Side-chain edits to a minibinder against a bacterial DUF3052 protein

The binder covered a stretch of β-strand on a bacterial DUF3052 domain-containing protein, together with nearby helices and loops. All structures and binding outcomes described here were computed rather than measured.

Target sequence: MVGYSGTPLPKKLGIKPGHRVLLIDAPGTLAGDGVLGDHADDGAAEPYDVILLFCPDQAALHAGFPPAAARLAGNGGLWVCWPKKSSGVPTDLTENPIRDYGLARKLVDNKVCAVDATWSGLRFVYRLADR

Starting binder, 70 residues: QPPLAEAMVSEFMELIRRNPNLREARRRGPDGNLYLLEYYPKHGVIYFRRVSEDDEDDDDYEYLMFEVPQ

Predicted starting complex, target first:
Amino acid sequence: MVGYSGTPLPKKLGIKPGHRVLLIDAPGTLAGDGVLGDHADDGAAEPYDVILLFCPDQAALHAGFPPAAARLAGNGGLWVCWPKKSSGVPTDLTENPIRDYGLARKLVDNKVCAVDATWSGLRFVYRLADR
Amino acid sequence: QPPLAEAMVSEFMELIRRNPNLREARRRGPDGNLYLLEYYPKHGVIYFRRVSEDDEDDDDYEYLMFEVPQ
């Protein structure tokens, strides 16, 4: 990647050597031959250190978040990814409703980042008491 | 939690008790940096982060979360 001021995406997501990474419904531009493809685990074993859950809408968020959280390591990060308003992709998701949903599910958010030109991400972690 | 963050959040909690409609504050810390504190009463949490004083918004940022008692 050529970037004048950007951190490489895997580092922004907190992916470290040896981490188990799960991509759920990831766009083809990020998976496979994309920047995250070499990091992704084949899904054989749990728990995961980093999970990316790509949600085009509220229905995808509600269906995907509980099973993803259940597969997350106690010290791991679950990135909920949704289309940016600037992408032109229709969605009923924005940052605050996603935050409200994750907080209601007893996780907490602690980081925001741009995943690419289309997708934003909000990282959820388990509260210390729940690990 | 960093002691500076704990102190500033404690002060913010006192402000909220006096003004229950308060939801956010931008406060200068003793280190000279500018901080944003945001209160979410629905979930009983306060977010704390350093903010840039430049015009440029950063899409990538981390923050601390504090639980508000009760």

Every edit was made to the binder, on the running best, and the contact partners named belong to the target.

1. E62Y replaced a glutamate in the binder's fourth strand that formed salt bridges with K111 and R123. The predicted affinity trailed that of the starting design, and the edit was dropped. No reliable complex emerged, possibly because neutral tyrosine could not balance the two basic side chains.

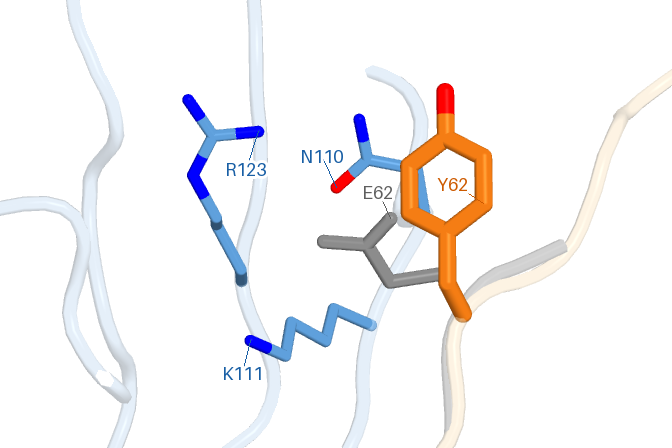
E62Y near target N110, K111 and R123, with the old side chain gray, the new one orange and target residues blue. These views use one predicted model apiece and draw its polar contacts as dashes; the text counts only contacts that most of the models share.

2. V45T altered a third-strand valine that had no steady target contact. It was expected to weaken binding and was set aside. The binder could not be placed with confidence. The contacts did not explain this, although threonine's similar shape suggested that polarity was at fault.

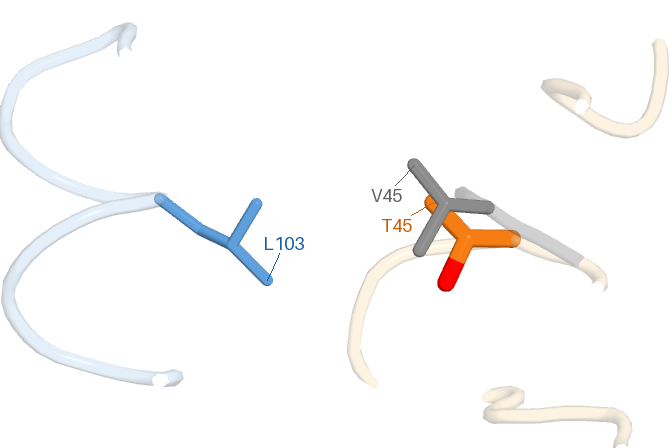
V45T near target L103.

3. E67D shortened a fourth-strand acid that paired with R127. In silico it looked like an upgrade, and it became the running best. Aspartate kept the salt bridge, while binder E62 lost its bridge to K111. The shorter side chain may have held R127 at a smaller cost in flexibility.

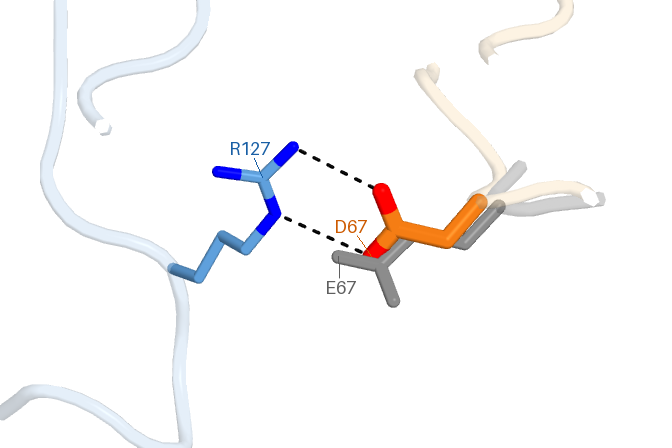
E67D near target R127.

4. H43Y enlarged a loop residue resting against helix residues D100 and L103. Its predicted affinity fell below that of the running best, so histidine stayed. Tyrosine touched L103 and A104 and hydrogen-bonded to the D100 backbone, while its own backbone bonded to R127. These added contacts left the decline unexplained.

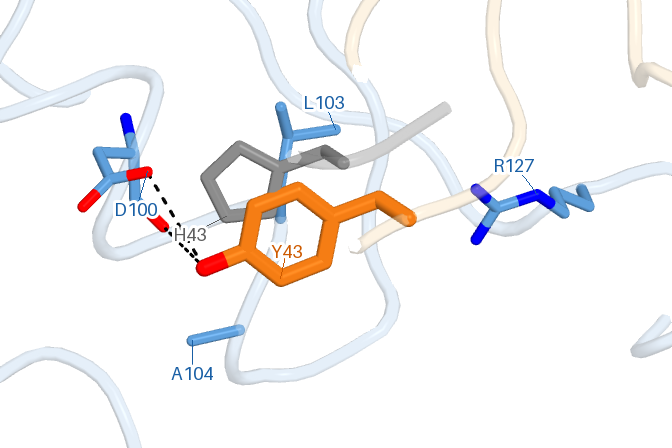
H43Y near target D100, L103, A104 and R127.

5. D60L/E62R/D67H replaced three acids: loop residue D60, paired with K12 and touching C113 and A114, and strand residues E62 and D67, paired with R123 and R127. The set was expected to weaken binding greatly and was discarded. No dependable pose was found. Stripping negative charge opposite a basic surface was the likely cause, though no single edit could be blamed.

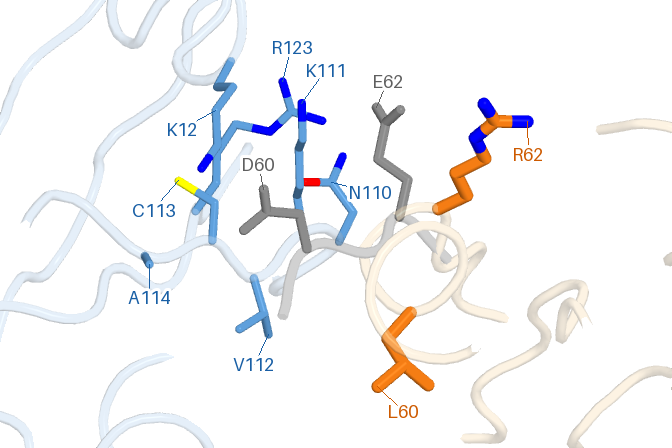
D60L and E62R laid onto the earlier design's pose, near target K12, K111, C113, A114 and R123.

6. R27V changed a first-strand arginine with no steady target contact. Computationally the comparison was about even, and the running best stood. Valine made no steady contact either, consistent with a position outside the interface.

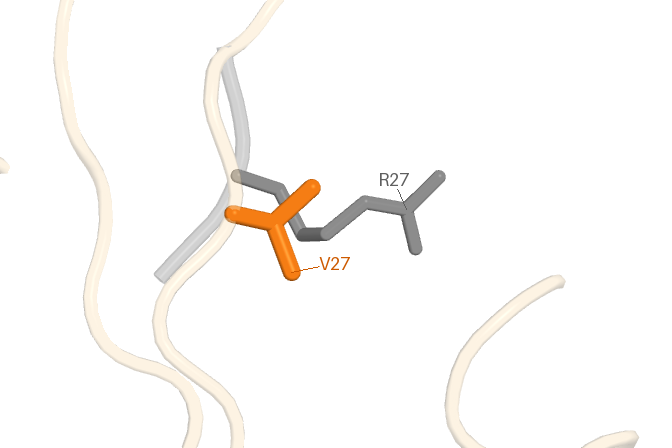
R27V, with no target residue near enough to be drawn.

7. K42R/Y61F/Y63F changed a loop lysine that grazed D100 and two fourth-strand tyrosines. Y61 paired with V112 through its backbone, while Y63 lay along D109 to V112 and hydrogen-bonded to R99 and D109. Predicted affinity trailed the running best, and the set was dropped. R42 found no steady partner. Both phenylalanines kept their backbone pairing, and F63 reached L122 but lacked the hydroxyl's bonds. That loss may have contributed, although it was not isolated.

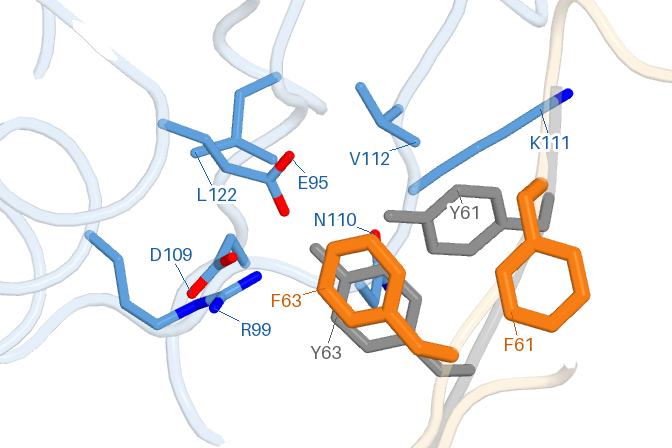
Y63F and Y61F near target E95, R99, D109, V112 and L122.

8. D59R reversed the charge of a loop residue that only brushed V112, C113 and A114. It was expected to improve binding and was carried forward. Arginine formed a salt bridge with helix residue E95, and its backbone bonded to that of A114. Neighbouring binder D60 traded its K12 bridge for one with K111. The gain probably came from meeting an acidic spot with a long, positive side chain.

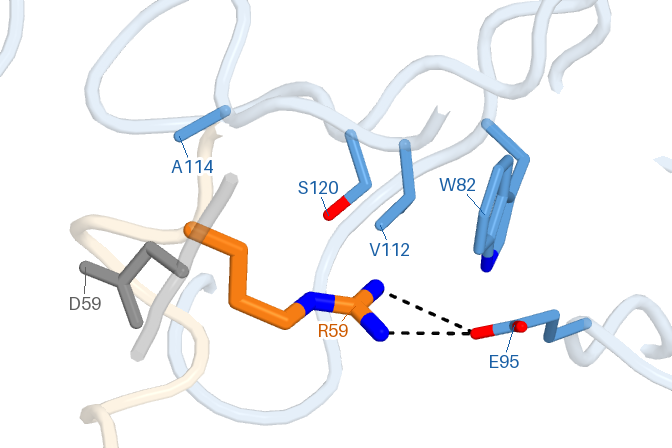
D59R near target E95, V112 and A114.

9. D60E lengthened the loop acid that now touched K12 and paired with K111. The calculation indicated a downgrade, and aspartate remained. Glutamate kept both partners, but binder Y40, H43 and Y47 lost contacts with L103, R127 and the D109 backbone, respectively. The extra methylene may have disturbed the fit further along the interface.

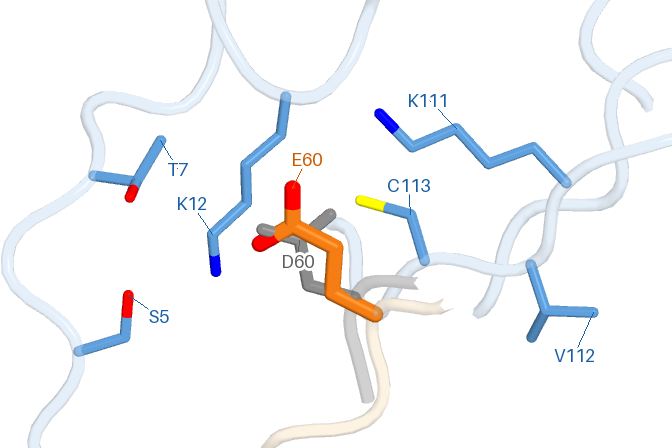
D60E near target K12, K111 and C113.

10. Y47W/E56W/D57N changed a third-strand tyrosine that lay against R99 and hydrogen-bonded to D109, along with two loop acids that engaged K84, K85 and S86. Predicted affinity fell far below the running best, and none was kept. The complex could not be modelled reliably. Added bulk and lost charge beside the lysines were both plausible causes.

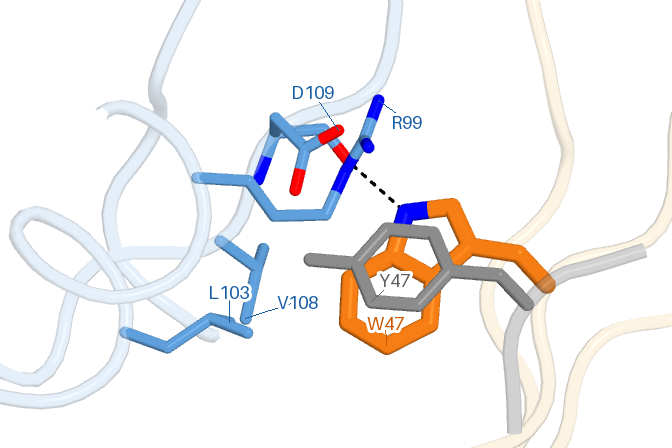
Y47W near target R99, L103, V108 and D109.

11. Y40Q/E62D/Y63S shrank three strand residues: Y40, resting on R99 and L103; E62, paired with R123; and Y63, lying along D109 to V112. The combination was expected to weaken binding sharply and was rejected. No credible pose resulted, perhaps because too much contact surface vanished at once.

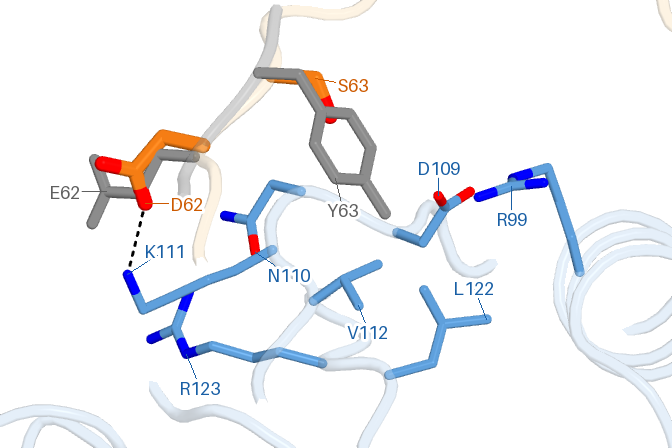
Y63S and E62D near target R99, D109, K111, V112 and R123.

12. E62G removed the side chain that lay against K111 and paired with R123. In silico this was a step down, so glutamate stayed. Glycine made no steady contact, and the binder shifted on the target. Together with round 1, this suggested that the acid helped hold the strand in place, though glycine may also have loosened the strand itself.

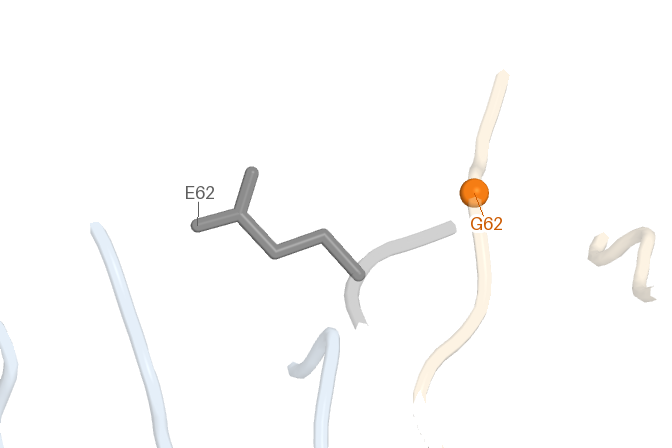
E62G with the old binder laid onto the new pose, and no target residue near enough to be drawn.

13. V45G removed the valine side chain, now in glancing contact with L103 and R127. Predicted affinity was lower than that of the running best, and the edit was dropped. Glycine had no steady partner, binder Y40 lost R99 and L103, and binder H43 lost R127. Valine may have supported these neighbours.

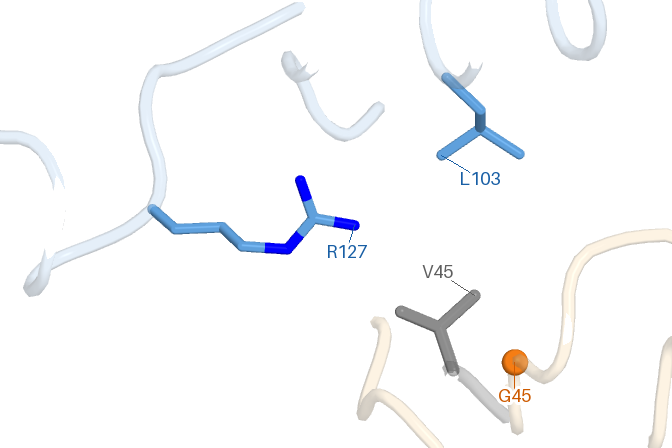
V45G near target L103 and R127.

14. Y47K/E62W/Y63F replaced the two tyrosines that contacted R99 and D109 and the glutamate paired with R123. The set was expected to weaken binding severely and was discarded. K47 placed positive charge beside R99, W62 lay against K111 and R123 without a salt bridge, and F63 lacked the hydroxyl's bonds. Repulsion and lost polar contacts probably acted together.

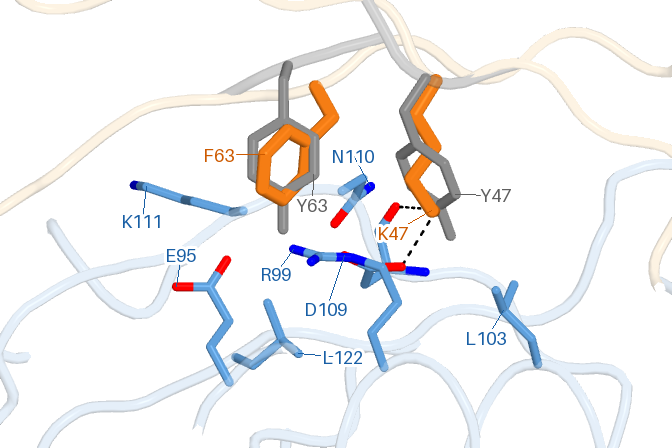
Y63F and Y47K near target R99, L103, D109 and N110.

15. V45F put an aromatic ring in place of the valine bordering L103 and R127. Computation pointed to a large downgrade, and valine was retained. No trustworthy pose was obtained. With threonine and glycine also disfavoured, the position appeared to need a compact, nonpolar side chain.

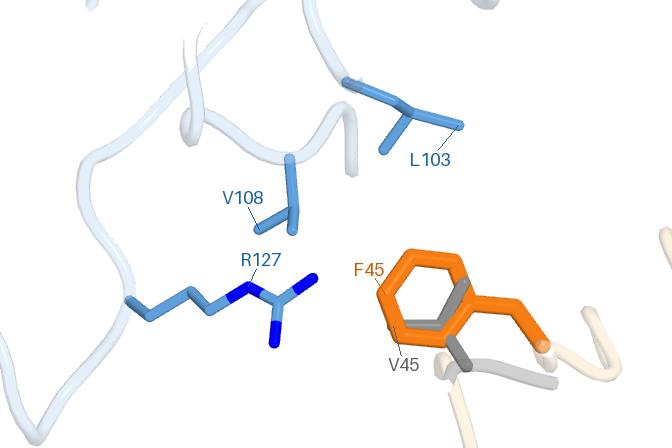
V45F near target L103, V108 and R127.

16. D60E/Y63Q/M65V changed the loop acid paired with K111, the tyrosine bonded to R99 and D109, and a fourth-strand methionine resting on V108. Predicted affinity exceeded that of the running best, and all three were adopted. E60 paired with K12, touched C113 and bonded to the A114 backbone. Q63 hydrogen-bonded to D109's side chain and backbone and kept the N110 strand pairing, while V65 still met V108. Since D60E alone had been unfavourable, the gain presumably depended on one or both accompanying edits.

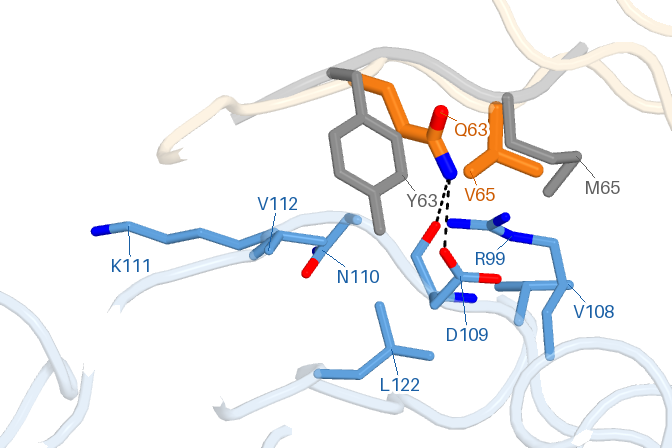
Y63Q and M65V near target R99, V108, D109 and N110.

The best design overall carried D59R/D60E/Y63Q/M65V/E67D. It was predicted to bind far better than the start, with a confidently modelled interface.

Final binder: QPPLAEAMVSEFMELIRRNPNLREARRRGPDGNLYLLEYYPKHGVIYFRRVSEDDEDDREYEQLVFDVPQ

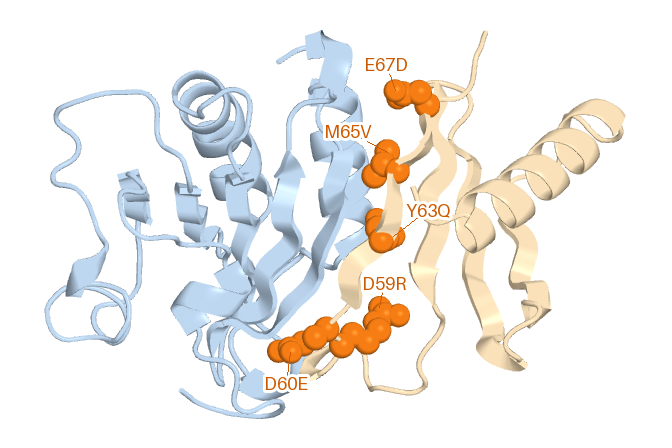
The final complex, with the target pale blue, the binder pale orange and side chains that differ from the start as orange spheres.

For this target, the predictions favoured a binder strand whose positions 61 and 63 paired backbone to backbone with target V112 and N110. Around it they favoured matched charges: glutamate at 62 facing K111, aspartate at 67 facing R127, an acid at 60 near K12, and arginine at 59 facing E95. The best design also kept acids at 56 and 57 beside target K84 to S86, tyrosines at 40 and 47 against R99 and L103, and tyrosine at 61 bonded to E95 and R99. Position 63 appeared to suit a side chain able to hydrogen-bond to D109, while valine served at 45 and 65.

The predictions disfavoured removing the acid at 62, tyrosine at 43, and polar, absent or bulky side chains at 45. Combinations that stripped several acids or put lysine beside target R99 also fared poorly.